# Reading a nanobody interface on an ANR family regulator

A phenylalanine on one of the target's helices marks this site, along with nearby leucine and methionine side chains and several charged neighbours. The target is an ANR family transcriptional regulator from Enterobacterales, and the binder is a nanobody (VHH).

Target sequence: MAFINNDSPLYFRAARDAIRLEQAGKYFEAATAWLQAHRLARTRNNQIWSERRSDFCMKQLKREMYKGTSNEQST

Starting nanobody: QWQLVESGGGLVQAGGSLRLSCTASGFTVSSNHMGWYRQTAGNEREWVAFIGVSGKTYYADSVKGRFTISRDNAKNTVYLQMNSLKPEDTAVYYCATALVVGNVVTTYWGQGTPVTVSS

Folding the sequences together gives this model.
Amino acid sequence: MAFINNDSPLYFRAARDAIRLEQAGKYFEAATAWLQAHRLARTRNNQIWSERRSDFCMKQLKREMYKGTSNEQST
Amino acid sequence: QWQLVESGGGLVQAGGSLRLSCTASGFTVSSNHMGWYRQTAGNEREWVAFIGVSGKTYYADSVKGRFTISRDNAKNTVYLQMNSLKPEDTAVYYCATALVVGNVVTTYWGQGTPVTVSS
């Protein structure tokens, strides 16, 4: 695409891999894939986005494990 | 070659403390998300704590307020300080990270260090 945010193909590949891992529920691996995307990002927007997605995946893992021991509805 | 080596486990009385260490080789702990898990016989590994590259820390509710994850970048080591230990904390403790190798993200584990908390 002519308007691909002026970032590298390597960034977009890493980001797509991270999304695939998120969709598979593999949040620890997804957080690491977003960390890789962050290292490859050239634009400030993509640096911020990938960093926030990595943090989101870490938070999702926390929520998943919290549900596995107890959920809010069972209190 | 990537390696994680846990140490510091042992036998301790309830209410006591231990500090676990996880030393990495082949990669830097400061550049990777790092985690601690634990496993009891017959059960799946359960998450205990994570430390992100940014330094943000996350804890399972069962250990929050009692355990602290930290790192020493000069020693390439992640620690788990375990205070106010309970018999329920008895497990083999594993250090973990996920690494990108040749466009594949793989989770790597250490050998484990056993912790026994006696009542």
């Amino acid at each position: 695409m002519a308007f691909i945010n002026n970032d590298s193909p390597l960034y977009f590949r890493a980001a797509r891999d991270a999304i695939r891992l998120e969709q598979a529920g593999k949040y620890f691996e997804a957080a690491t894939a977003w960390l890789q995307a962050h290292r490859l990002a050239r634009t400030r927007n993509n640096q911020i986005w990938s960093e926030r997605r990595s943090d989101f995946c870490m938070k999702q893992l926390k929520r998943e494990m919290y549900k596995g021991t107890s959920n809010e509805q069972s209190t | 070659q990537w390696q994680l080596v846990e140490s510091g486990g042992g036998l301790v009385q309830a209410g006591g403390s231990l500090r676990l260490s996880c030393t990495a080789s082949g990669f830097t702990v400061s550049s990777n998300h790092m985690g601690w898990y634990r496993q009891t016989a017959g059960n799946e590994r359960e998450w205990v704590a994570f430390i992100g590259v940014s330094g943000k820390t996350y804890y399972a509710d069962s250990v929050k307020g009692r355990f602290t994850i930290s790192r020493d970048n000069a020693k390439n080591t992640v620690y788990l300080q375990m205070n106010s230990l309970k018999p329920e904390d008895t497990a083999v403790y594993y250090c973990a990270t996920a690494l990108v190798v040749g466009n594949v993200v793989t989770t790597y584990w250490g050998q484990g260090t056993p912790v026994t908390v006696s009542s």

All structures and binding outcomes here are model predictions, so experiments could tell a different story. Numbering is sequential along each chain, with no antibody scheme, and edits are always to the binder.

## The CDRs around target F28 and T32

Round 1 tries H33->K + A96->L, which appears to disfavor predicted binding strongly. In CDR1, H33 lies against target A31, L35 and M58 and hydrogen-bonds to target S54, while A96 in CDR3 just grazes target F28. The variant cannot be placed reliably. Lysine may suit the histidine's largely nonpolar niche poorly, though the added leucine could also be responsible.

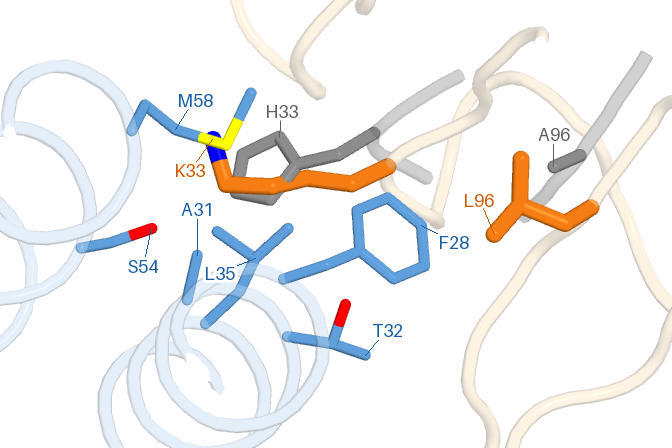
H33->K + A96->L near target F28, A31, L35, S54 and M58, with old side chains gray, new ones orange and target residues blue. Throughout, dashed lines are the polar contacts of just the one model drawn; some don't hold up in repeat predictions, and the text doesn't count them.

In round 2, the computed binding call for T97->I + V105->K is a large loss. Binder T97 only brushes target F28, but V105 rests on target L21, E29 and T32. No dependable binding mode emerges, so any attraction between the lysine and target E29 seems insufficient to offset the pair's cost.

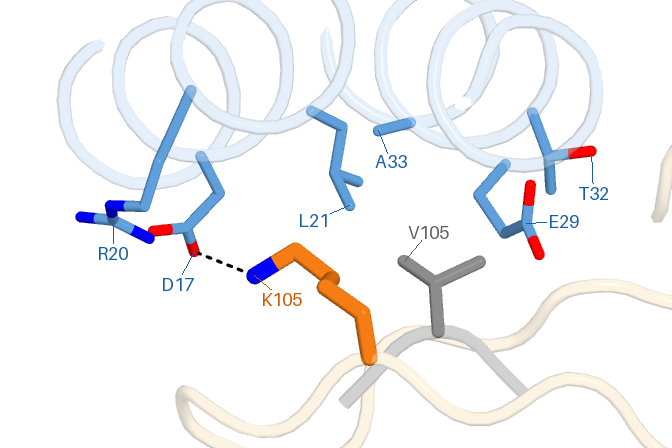
V105->K beside target L21, E29 and T32.

In round 3, the modelled grip of the H33->F + Y58->K variant loosens sharply. Phenylalanine keeps a ring but cannot hydrogen-bond to target S54, and CDR2 loses the tyrosine that leans on target M58. Either could matter, and the variant's placement is too uncertain to say more.

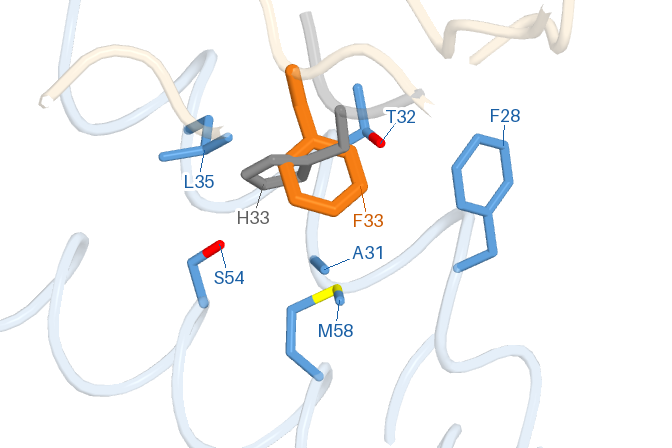
H33->F among target A31, L35, S54 and M58.

With F50->L + A98->D in round 4, the binder is expected to bind far less avidly. Binder F50 covers target F28, M58 and L61, while A98 meets target E29 and T32, with a backbone hydrogen bond to the latter. There is no trustworthy new pose, but an aspartate beside target E29 plausibly brings repulsion.

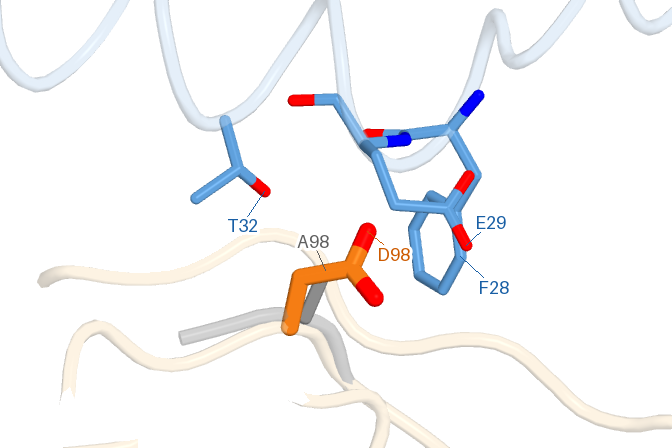
A98->D laid onto the baseline pose, beside target F28, E29 and T32.

Round 5's pair, H33->T + V105->N, appears to weigh heavily against predicted binding. Threonine probably cannot span target A31, L35 and S54 as histidine does, and asparagine puts a polar amide where valine meets target L21. The model finds no convincing placement.

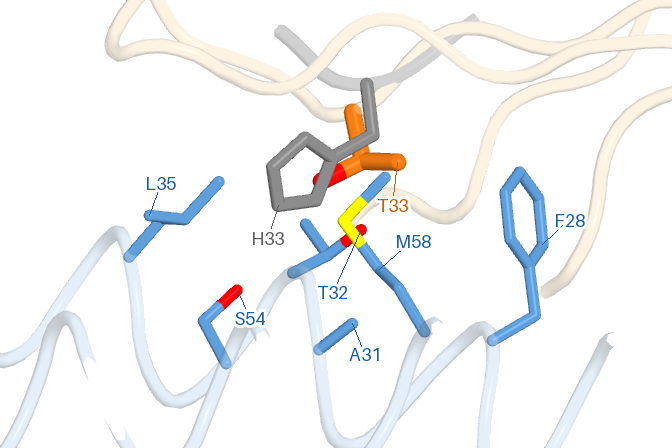
H33->T near target A31, L35, S54 and M58.

For H33->L + V105->I in round 6, the predicted call is a large loss. Both new side chains are hydrophobic, yet the pose is again unresolved. Leucine cannot make the hydrogen bond to target S54, and isoleucine may crowd target L21 and T32. The starting design remains the baseline.

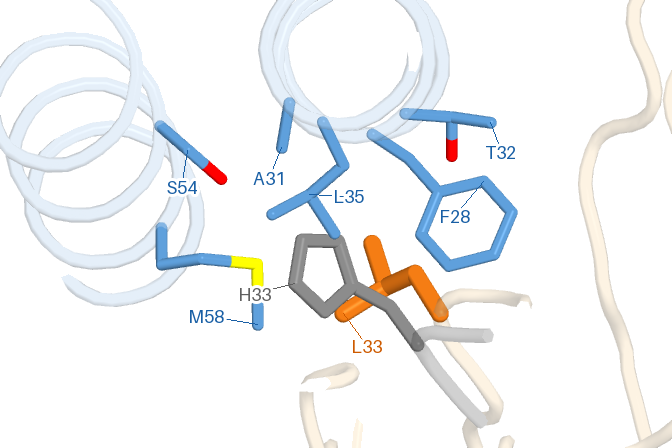
H33->L near target F28, L35, S54 and M58.

## CDR2 along target M58 and L35

In round 7, the predicted grip of the F50->M + N103->G + Y108->I variant tightens. Binder M50 keeps the contacts with target F28, M58 and L61, perhaps fitting them more flexibly. In CDR3, N103 skims target R13 and D17, whereas G103 skims only D17. I108 reaches target Q73, where the tyrosine has no steady partner.

Binder A98 meanwhile gives up its contact with target E29 and its backbone bond to target T32. No single edit can take the credit, and all three enter the baseline.

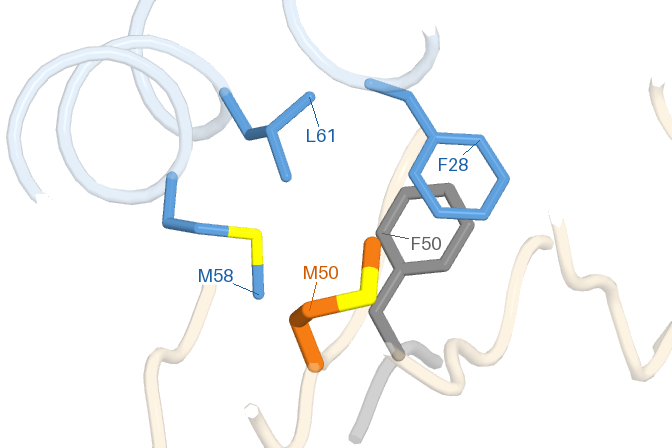
F50->M against target F28, M58 and L61.

With Y58->E + L99->K in round 8, the model suggests the binder may well bind far more avidly. Binder E58 still lies along target M58 and K59 but lacks the tyrosine's hydrogen bond to target D55. L99 grazes target T32, while K99 has no consistent partner. These contacts do not explain so large a gain, although an acid near target K59 may be electrostatically helpful. Both edits carry forward.

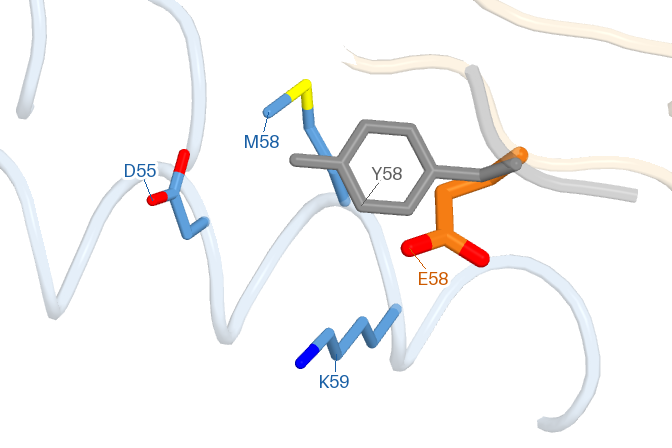
Y58->E beside target D55, M58 and K59.

Taken together, round 9's S31->G + M50->D + A98->S appear to disfavor modelled binding strongly. Aspartate puts a charge where M50 touches target F28 and M58, which is probably costly to bury. Serine adds polarity against target F28 and T32, and glycine may loosen the backbone that bonds to target R39. No reliable complex is available to check these ideas.

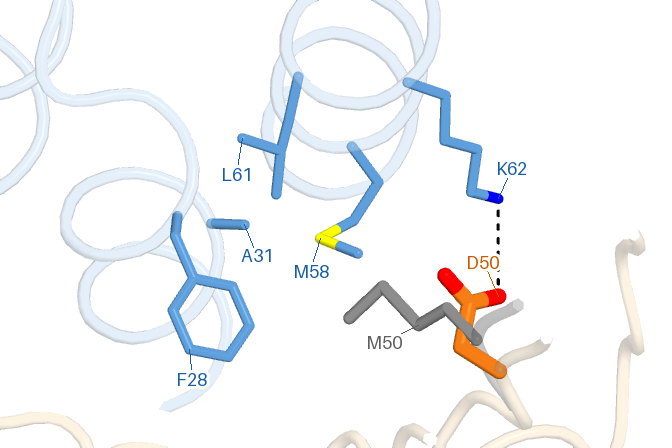
M50->D near target F28, M58, L61 and K62.

In round 10, the computed call for V53->I + T97->Q is a loss. Binder I53 still meets target L35, and Q97, like the threonine, hardly reaches target F28. Binder N32 gains a hydrogen bond to target R39 while V105 loses contact with target T32, possibly an unfavorable trade. The round 8 baseline stands.

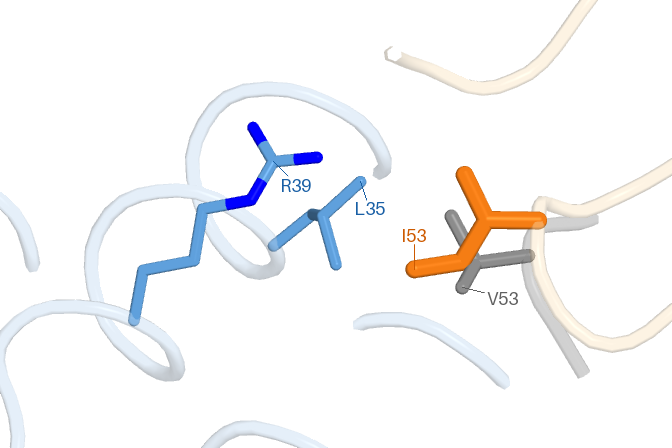
V53->I beside target L35 and R39.

## CDR1 and the target R39 edge

In round 11, the predicted grip of the S31->F + K56->P + V100->T variant loosens greatly. Binder position 31 keeps its backbone bond to target R39, and position 100 stays against target Q36. The clearest difference is that K56's salt bridge to target D55 gives way to a proline that merely brushes target M58. That is a likely contributor, though it is not tested alone.

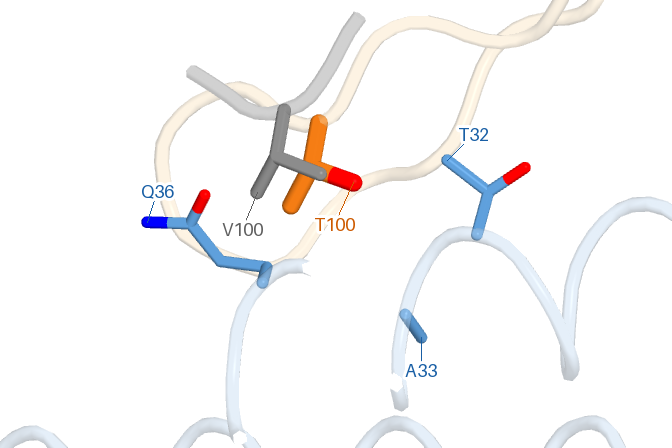
V100->T near target T32, A33 and Q36.

With G35->E + G103->R in round 12, the binder is predicted to bind much less avidly. The glycines make only glancing contact, with target F28 and D17 respectively, and the variant has no credible pose. Glutamate may force bulk and charge into a tight space beside the target's aromatic ring.

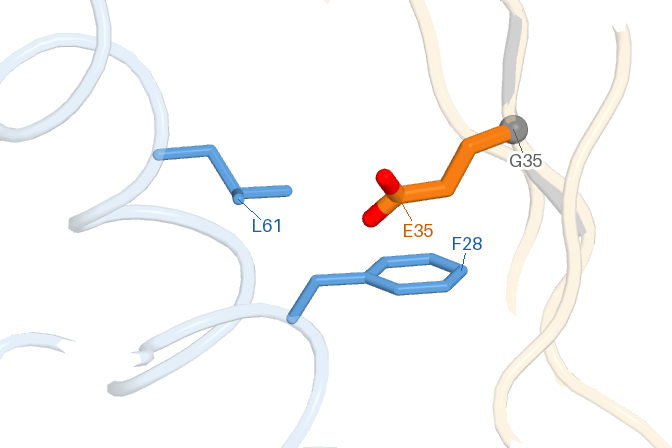
G35->E laid onto the baseline pose, near target F28 and L61.

Round 13's S31->T + H33->E appears highly unfavorable for computed binding. In the baseline, S31's backbone bonds to target R39, while H33 touches target A31 and L35 and hydrogen-bonds to target S54 and the A31 backbone. The variant cannot be positioned with confidence. A charged glutamate cannot donate a hydrogen bond, and histidine's combination of a flat ring and polar nitrogens may be what all its replacements lack.

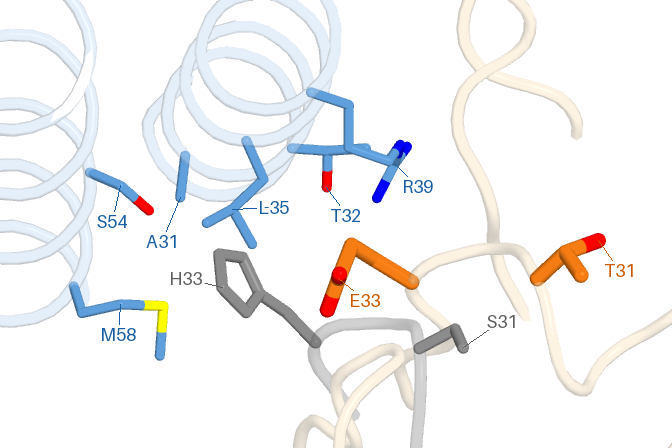
S31->T + H33->E near target A31, L35, R39 and S54.

For S31->I + G35->Y + V105->Y in round 14, the modelled call is a large loss. Binder I31 touches target R39 without the earlier backbone bond, Y35 presses on target F28 and M58, and Y105 keeps valine's partners.

The pose shifts, bringing binder Y37, S54 and V100 against target M65, E51 and T32, respectively. It also separates binder W47, M50 and E58 from target L61, F28 and M58. The added bulk may be displacing more useful central packing, and the baseline is unchanged.

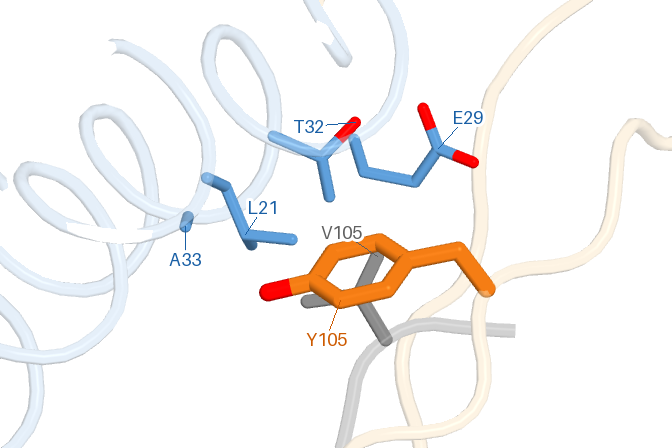
V105->Y against target L21, E29 and T32.

## Target K59, K62 and the neighbouring hydrophobic patch

In round 15, the computed grip of the E58->D + A98->M variant tightens. Binder D58 leaves target M58, stays against target K59, and forms salt bridges with target K59 and K62. M98 keeps alanine's contacts with target F28 and T32 and adds target E29.

The pose shifts here too. Binder H33 and Y37 now meet target F28 as M50 leaves it, and N32 bonds to target R39. Binder H33 loses its bond to the target A31 backbone, and binder K64 no longer sits near the like charge of target K62. Better charge pairing and fuller packing could both contribute, and both edits join the baseline.

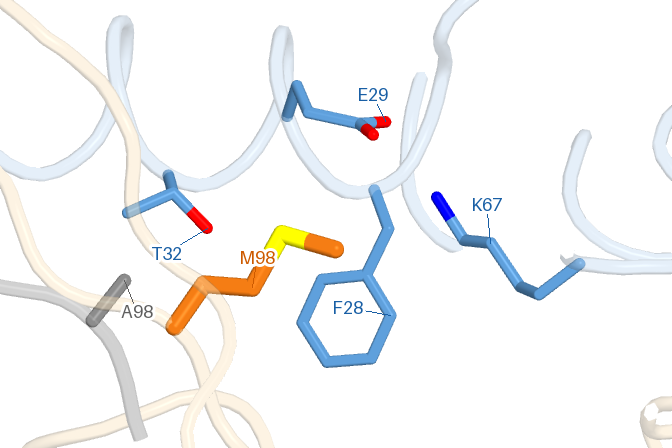
A98->M beside target F28, E29, T32 and K67.

With M50->F + V53->L in round 16, the binder is expected to bind far less avidly. Baseline M50 lies against target M58, K59 and L61, and V53 against target L35, but the variant's placement is uncertain. Phenylalanine fits in the starting design, so perhaps the shifted interface no longer has room for it, or perhaps the leucine is at fault.

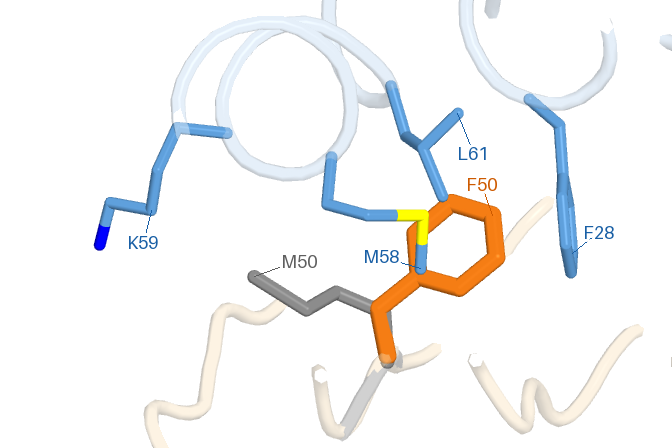
M50->F laid onto the baseline pose, near target F28, M58, K59 and L61.

## What this target wants from a binder

The best design is the round 15 baseline, carrying F50->M + Y58->D + A98->M + L99->K + N103->G + Y108->I. It is predicted to bind far better than the start, with a confidently modelled interface.

Final nanobody: QWQLVESGGGLVQAGGSLRLSCTASGFTVSSNHMGWYRQTAGNEREWVAMIGVSGKTDYADSVKGRFTISRDNAKNTVYLQMNSLKPEDTAVYYCATMKVVGGVVTTIWGQGTPVTVSS

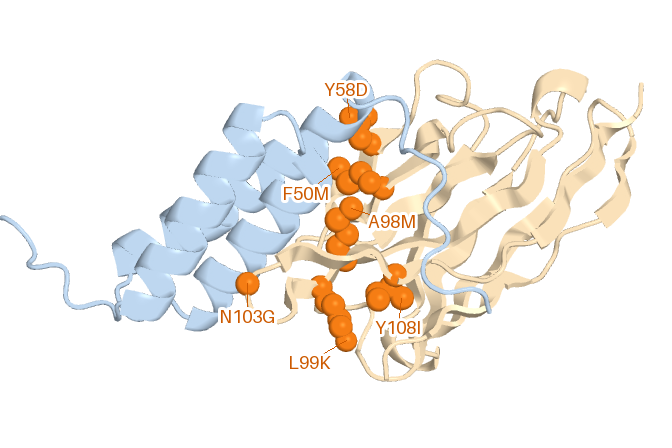
The whole final complex, with the target pale blue, the binder pale orange and side chains that differ from the start as orange spheres.

The predictions favor nonpolar packing at the centre: flexible methionines at binder 50 and 98 over target M58, L61 and F28, flanked by valines at binder 53, 100 and 105. They also favor keeping binder H33, which both packs and hydrogen-bonds to target S54.

Around that centre they favor complementary charges, with an acid at binder 58 facing target K59 and K62, and binder K56 facing target D55. Binder S31 and N32 hydrogen-bond to target R39. The framework contributes as well, with W47 against target L61 and K62, and backbone bonds from R45 and W47 to target K67 and M65.

The predictions argue against replacing binder H33 or K56, placing acids at binder 35, 50 or 98, and enlarging G35 or V105. Every round combines edits, so each preference at a single position remains an inference.